Student: The target is an HK97 gp10 family phage protein from Sphingobium: MAKVDLSKFIDNSLKAEFEAKPYDISKDRSKLTARLEAALAQFTSNGNVKGPKLWKAKNGVVEFKAAVNGVDLTINGSTTNYIPESQFEPFLNALIEATNEGAFDTVFAAGAAAPAKTSGASKQKRNVSEASRLNIRVGGFRRGGKTDAEIRKQLTREGVDKAAIEAAIAYKRPGR

The starting nanobody, numbered sequentially along its chain, is: EVQLVESGGGLVQAGGSLRLSCVASGIDSLKGLLAWYRQPPGNERDWVATIGRSVIGYADSVKGRFTVSRDNAKNTLYLQMNSLEPEDTATYYCWDHRNRIWGQGTLVTVSS

Predicted structure:
């Protein structure tokens, strides 16, 4: 056996800690909200404002998909979602607000730490909190004319937990 | 809460200029995507211009004549309107996309 064991002083896994950059979640939130604002500007300007290609409209329906740092966002269990055209502006505003409230923070953190693993989109679906998904859905139901009683009934039929339903109905967006 | 108040409208001859202001109050005012709309007499509101953090755009009918800007320190959105035409006659509204709030409107009348 070696008489001197230098390895007991060495931990090369600390290289990652030494090289770590400070993580700033507000920067990633701003990046996503800026892209969502550009999409909103495109939509509300009849296409006159340039911006990223996050959406397209056909037959009164908007197809929407977004990514940050190569990581697709999962919303309502899918990375591609279909929204009635009349609901797209409210949807984008809700998504901007959800982003500012931290709905995608775990996606940003995973993307910042993960090297280029392709097909990570399926792993990202769990990063949007169930509460944030429900808040968006309830907002959409209200904009579609449903009463809170109708919303409770529908979510109960879908198997959503009662406490989660009441939290989503009670949720109040900042600014209004 | 956020309130939006437009000012600067009035009567002007064709070819003239006006500058509209939209003053906001509230903690989150004028931090997001902002727009000017106009409603000609007897018609629907039409989009005029949009300004955000990284975007700016104009309707084709006003491009090159109108300039949108904002002063974040004063919570004020501006619309500089040059080379005004009679078809620019409308009530002009500011719109805050983030707070989903309209201003009360300011009337612009362009005489020939």
């Amino acid at each position: 056996m070696a008489k001197v064991d230098l390895s007991k002083f060495i931990d090369n896994s600390l290289k990652a800690e030494f090289e770590a950059k400070p993580y700033d979640i507000s920067k990633d939130r701003s990046k996503l909200t800026a892209r969502l604002e550009a999409a909103l500007a495109q939509f509300t300007s009849n296409g006159n404002v340039k911006g990223p290609k996050l959406w397209k409209a056909k037959n009164g329906v908007v197809e929407f998909k977004a990514a940050v740092n190569g990581v697709d966002l999962t919303i309502n269990g899918s990375t591609t979602n279909y929204i009635p055209e009349s609901q797209f502006e409210p949807f984008l505003n809700a998504l901007i607000e959800a982003t500012n409230e931290g709905a995608f923070d775990t996606v940003f953190a995973a993307g910042a730490a993960a090297p280029a693993k392709t097909s990570g989109a399926s792993k990202q679906k769990r990063n949007v909190s169930e509460a944030s998904r429900l808040n968006i859905r309830v907002g959409g139901f209200r904009r579609g004319g449903k009463t809170d009683a109708e919303i409770r009934k529908q979510l109960t039929r879908e198997g959503v937990d009662k406490a989660a339903i009441e939290a989503a109905i009670a949720y109040k967006r900042p600014g209004r | 809460e956020v309130q939006l108040v437009e000012s600067g409208g009035g009567l002007v001859q064709a070819g003239g200029s006006l500058r509209l202001s939209c003053v906001a109050s509230g903690i989150d005012s004028l931090k997001g995507l902002l727009a000017w709309y106009r409603q000609p007499p007897g018609n629907e509101r039409d989009w005029v211009a949009t300004i955000g953090r990284s975007v700016i755009g104009y309707a084709d009918s006003v491009k090159g004549r109108f300039t949108v800007s904002r002063d974040n320190a004063k919570n004020t959105l501006y619309l500089q309107m040059n080379s005004l035409e009679p078809e620019d006659t409308a009530t002009y509204y500011c719109w805050d996309h983030r707070n989903r709030i309209w201003g009360q409107g300011t009337l612009v009348t362009v005489s020939s």

Tutor: Every structure and every verdict on binding here is a computed prediction, not a measurement.

Student: What does R53S+N99R do?

Tutor: It is predicted to be tolerated, with no real change. The binder's Arg53, in CDR2, forms a salt bridge with the target's Glu37, hydrogen-bonds to Thr33 and rests against Ala34. Serine gives those up but hydrogen-bonds to Glu37 through both side chain and backbone, which may compensate. Position 99 in CDR3 makes no lasting contact either way. The starting design remains the running best.

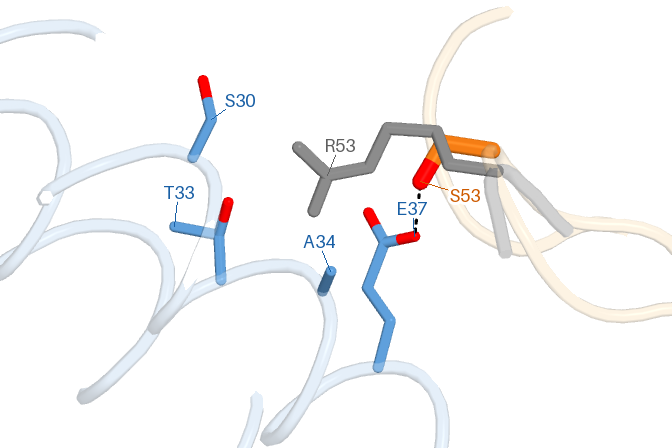
R53S beside the target's Thr33, Ala34 and Glu37, with the old side chain gray, the new one orange and target residues blue. These views use one predicted model apiece and draw its polar contacts as dashes; the text goes by what most predictions agree on, which may be fewer bonds.

Student: And T50I+R100N?

Tutor: That mutant ranks much lower. The binder's Thr50, in CDR2, grazes the target's Ala41 and Val49, while Arg100 in CDR3 brushes Pro90 and Asn93. After the swaps, no reliable binding pose emerges. Isoleucine may be too bulky there, but either swap could be responsible.

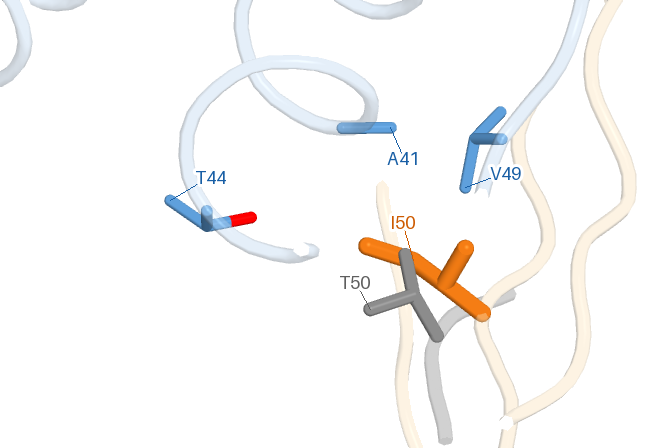
T50I with the target's Ala41, Thr44 and Val49.

Student: What about R100K alone?

Tutor: The ranking holds steady, so the running best stays. Lysine keeps the positive charge and the faint contact with the target's Asn93, though not the one with Pro90. Arginine's particular head group seems dispensable.

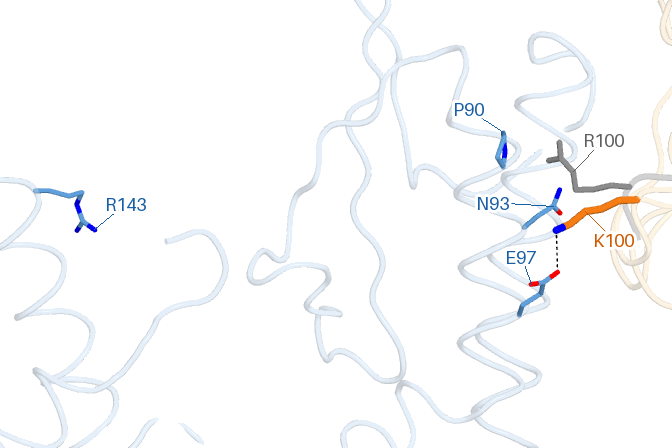
R100K with the target's Pro90, Asn93, Glu97 and Arg143.

Student: How does T50L+R98N fare?

Tutor: It is predicted to be very damaging, and the nanobody cannot be placed with confidence. The binder's Arg98, in CDR3, only skims the target's Asn93 and Asn100 beforehand. Both mutants that enlarge Thr50 fall sharply, suggesting little room near the target's Ala41 and Val49. However, both also remove a CDR3 arginine.

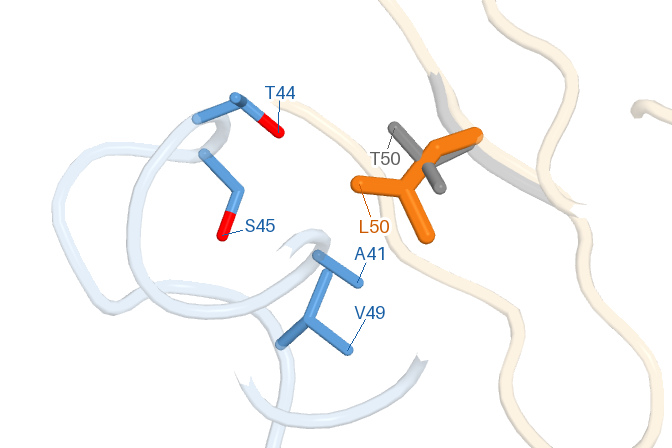
T50L, overlaid on the earlier pose, with the target's Ala41, Thr44, Ser45 and Val49.

Student: What happens with L33I+Y58Q?

Tutor: This ranks far lower, with no dependable pose. The binder's Leu33, in CDR1, sits against Leu40 and Ala41 on a target helix. Isoleucine is just as hydrophobic but branches nearer the backbone, which could spoil the fit. Tyr58 in CDR2 has only a glancing contact with the target's Asn48, yet its loss may also count.

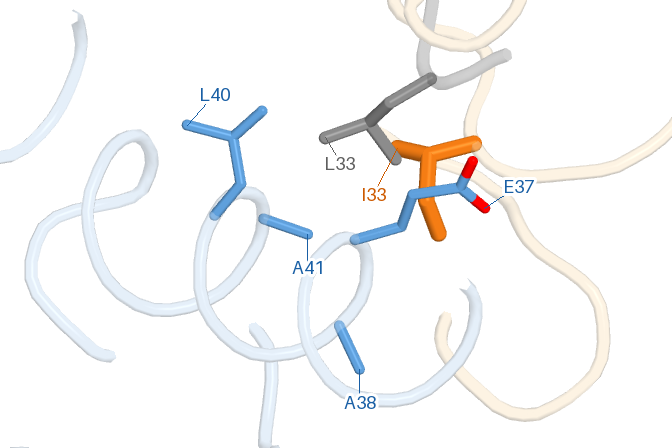
L33I with the target's Glu37, Ala38, Leu40 and Ala41.

Student: Suppose we take a side chain away, with H97G?

Tutor: The swap is predicted to be tolerated, leaving the running best in place. His97, in CDR3, lies against the target's Leu40 and Thr44 and hydrogen-bonds to Glu89. Glycine keeps only the backbone hydrogen bond to Asn93. Meanwhile, the binder's framework Tyr37 gains a hydrogen bond to the Thr44 backbone, and its Arg100 settles against Pro90. Those gains may offset the missing ring.

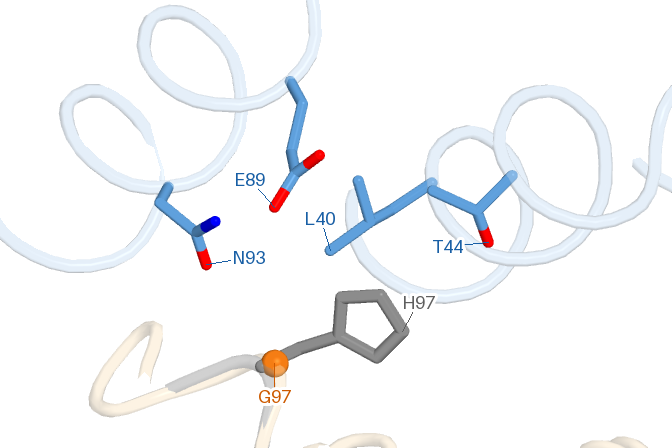
H97G with the target's Leu40, Thr44, Glu89 and Asn93.

Student: And H97K+R100M?

Tutor: It ranks much lower, and no convincing complex forms in the model. Lysine might seem a good partner for the target's Glu89, but it could be too long for the space histidine occupies. Methionine also removes the charge at position 100, so the cause stays open.

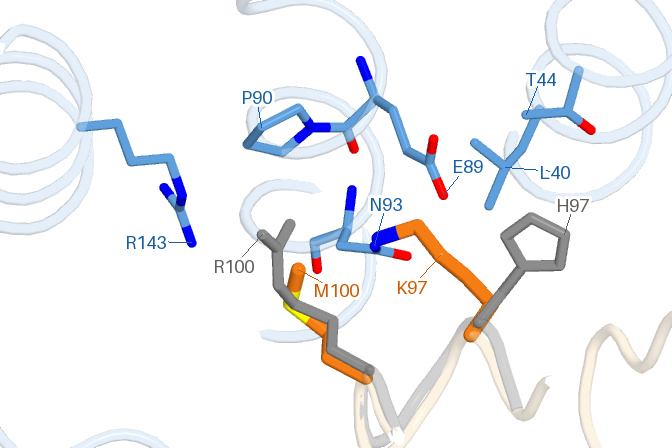
H97K+R100M, overlaid on the earlier pose, with the target's Leu40, Thr44, Glu89, Pro90, Asn93 and Arg143.

Student: What comes of R53S+G57F?

Tutor: The pair is predicted to be damaging. Ser53 again hydrogen-bonds to the target's Glu37. In CDR2, Gly57 hardly reaches the target's Val49, whereas phenylalanine covers Ala38, Ala41 and Val49. But the binder's Val55 loses its hold on Ala38 and Val49, so the ring apparently displaces a neighbor. New salt bridges, from the binder's Arg98 to Glu97 and Arg100 to Glu89, do not rescue the mutant. Since R53S was tolerated in another pairing, phenylalanine is the likelier culprit.

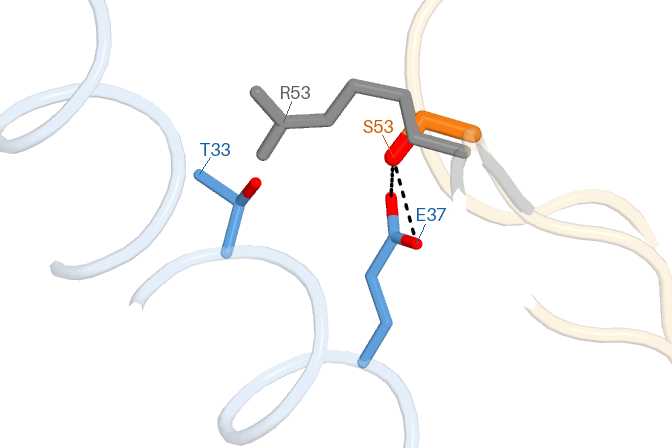
R53S, with the old binder overlaid on the new pose, beside the target's Thr33 and Glu37.

Student: How about L33M by itself?

Tutor: That one swap ranks far lower and leaves no trustworthy pose. Methionine is hydrophobic too, but unbranched and more flexible. I infer that the target's Leu40 and Ala41 favor leucine's shape, which also fits the isoleucine mutant.

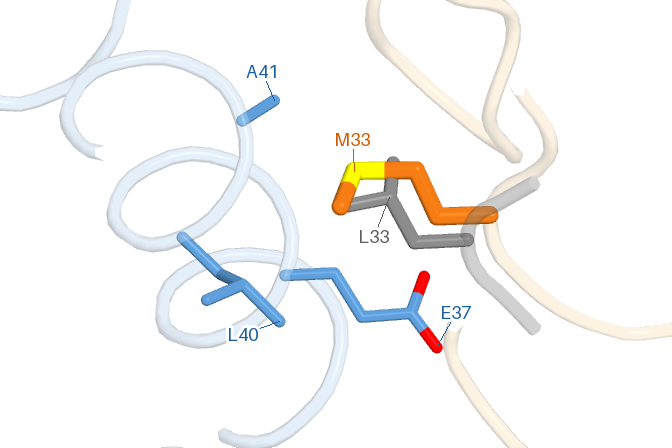
L33M with the target's Glu37, Leu40 and Ala41.

Student: Where does G32R+V55P land?

Tutor: Much lower, with its placement uncertain. The binder's Gly32, in CDR1, just touches the target's Glu37, and Val55 nestles against Ala38 and Val49. Arginine offers a complementary charge but adds considerable bulk, while proline constrains the CDR2 backbone. Either could disturb a loop.

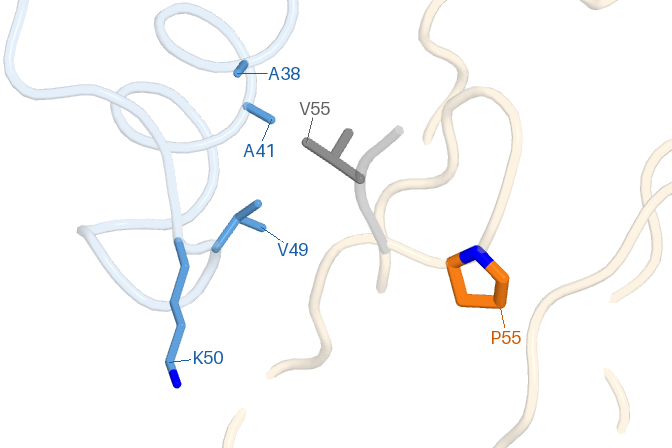
V55P, overlaid on the earlier pose, with the target's Ala38, Ala41, Val49 and Lys50.

Student: What about G52A+R53H?

Tutor: This mutant ranks higher and becomes the running best. Gly52 has no steady contact, while alanine lightly meets the target's Glu37, Ala38 and Ala41. His53 gives up arginine's salt bridge and Thr33 contacts, but rests on Ala34 and hydrogen-bonds to Glu37.

The pose shifts as well. The binder's Thr50 now presses on Ala41, Val55 reaches Gln42, and the Tyr58 backbone bonds to Asn48. Its framework Trp47 leaves Asn48 and Val49, and His97 leaves Thr44. CDR2 may sit more snugly along the helix, though neither swap can take the credit alone.

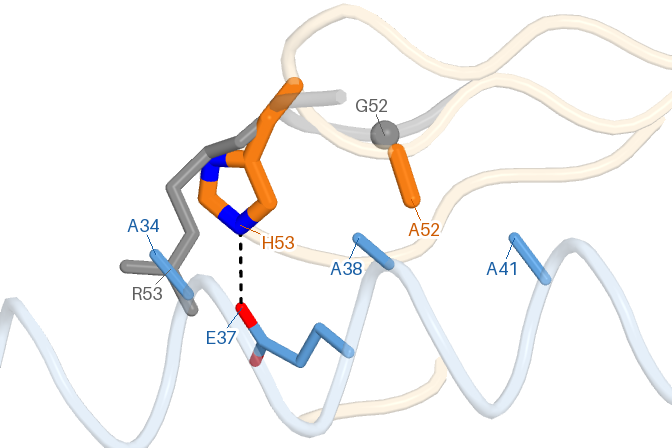
G52A+R53H, with the old binder overlaid on the new pose, beside the target's Ala34, Glu37, Ala38 and Ala41.

Student: On that background, what does D28A+W95Y do?

Tutor: It is predicted to be strongly damaging. Position 28 in CDR1 has no persistent contact before or after. In CDR3, Trp95 has none either, and tyrosine only grazes the target's Glu89. The binder moves, restoring the Trp47 and His97 contacts just lost, but His53 lets go of Ala34 and Glu37, and Val55 of Ala41. A loosened CDR2 may explain the drop, although the contacts don't show why these swaps would cause it.

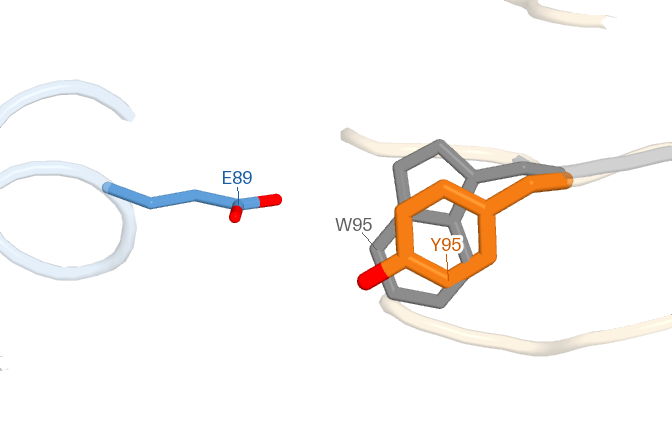
W95Y, with the old binder overlaid on the new pose, beside the target's Glu89.

Student: And H97S?

Tutor: It ranks far higher, making it the new running best. In the preceding pose, the binder's His97 leans on the target's Leu40 and hydrogen-bonds to Asn93. Serine hydrogen-bonds to both Glu89 and Asn93, with its backbone also engaging Asn93.

As the pose adjusts, the binder's Tyr37 bonds to the Thr44 backbone and Trp47 returns to Asn48 and Val49. Its Thr50, His53 and Val55 slip off Ala41, Ala34 and Gln42, respectively. The Tyr37 bond also appeared with glycine, so a small residue probably lets the framework approach. Serine adds a hydroxyl suited to this polar patch, though glycine was tried on a different background.

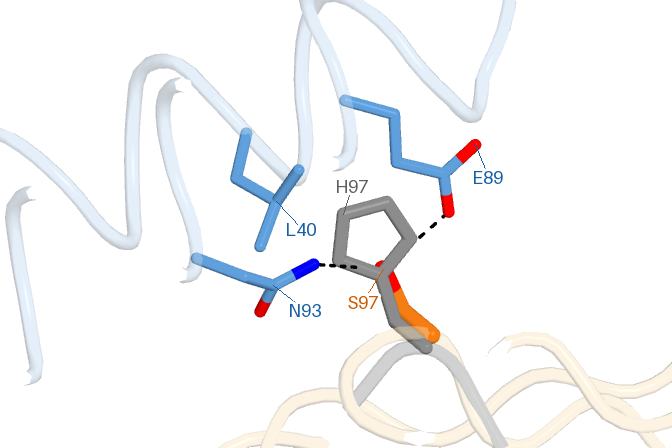
H97S, with the old binder overlaid on the new pose, beside the target's Leu40, Glu89 and Asn93.

Student: What is the result for L30M+W95Y?

Tutor: The pair is predicted to be advantageous and is carried forward as the running best. Position 30 in CDR1 makes no stable contact with either side chain. By now the binder's Trp95 lies against the target's Glu89 and hydrogen-bonds to it, and tyrosine does the same. Its hydroxyl may suit the carboxylate better, but the contacts don't explain the gain. W95Y also appeared in a much poorer mutant, so the background or the accompanying swap evidently matters.

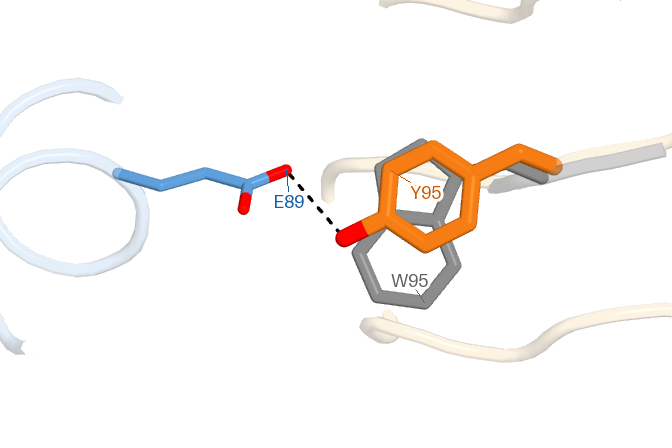
W95Y with the target's Glu89.

Student: How does G57Q+R100P compare?

Tutor: It ranks lower, so neither swap is kept. Glutamine at 57 rests against the target's Val49, which glycine scarcely reaches. Proline at 100 loses arginine's packing against Pro90 and may strain CDR3. Either could be responsible, though both mutants that enlarge Gly57 add contact there and still fall.

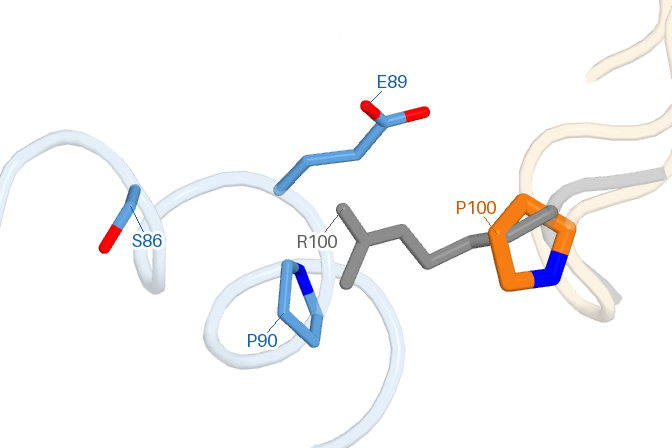
R100P with the target's Ser86, Glu89 and Pro90.

Student: Which design is best overall?

Tutor: The one combining L30M+G52A+R53H+W95Y+H97S, which ranks far above the start and has a confidently predicted interface: EVQLVESGGGLVQAGGSLRLSCVASGIDSMKGLLAWYRQPPGNERDWVATIAHSVIGYADSVKGRFTVSRDNAKNTLYLQMNSLEPEDTATYYCYDSRNRIWGQGTLVTVSS

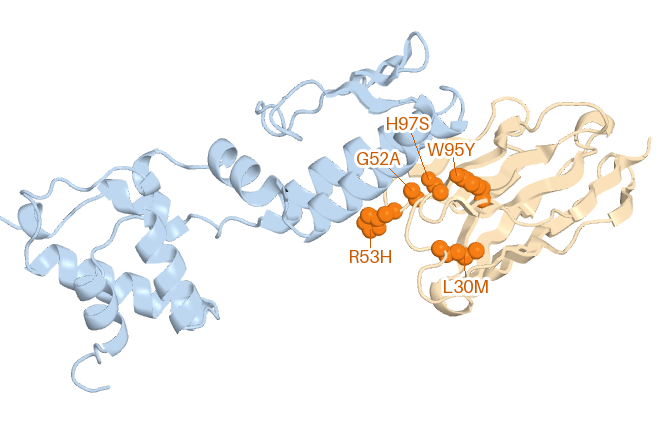
The final complex, with the target pale blue, the binder pale orange and the side chains that differ from the start as orange spheres.

Student: So what does this target want from a binder?

Tutor: The predictions favor leucine at binder position 33, against the target's Leu40 and Ala41. They favor a compact CDR2 around Glu37, with Ala52 packing against it and the His53 backbone and Ser54 supplying hydrogen bonds. In the framework, Tyr37 bonds to the Thr44 backbone while Trp47 covers Ser45, Asn48 and Val49.

In CDR3, a small polar residue at 97 brings the clearest predicted gain, with serine engaging the target's Glu89 and Asn93. An aromatic hydrogen-bond donor at 95 also meets Glu89, Arg98 pairs with Glu97, and Arg100 rests on Pro90.

The predictions argue most directly against methionine at 33. On weaker evidence from paired swaps, they also disfavor isoleucine there, extra bulk at 32, 50 or 57, lysine at 97, proline at 55 and losing the positive charge at 98 or 100.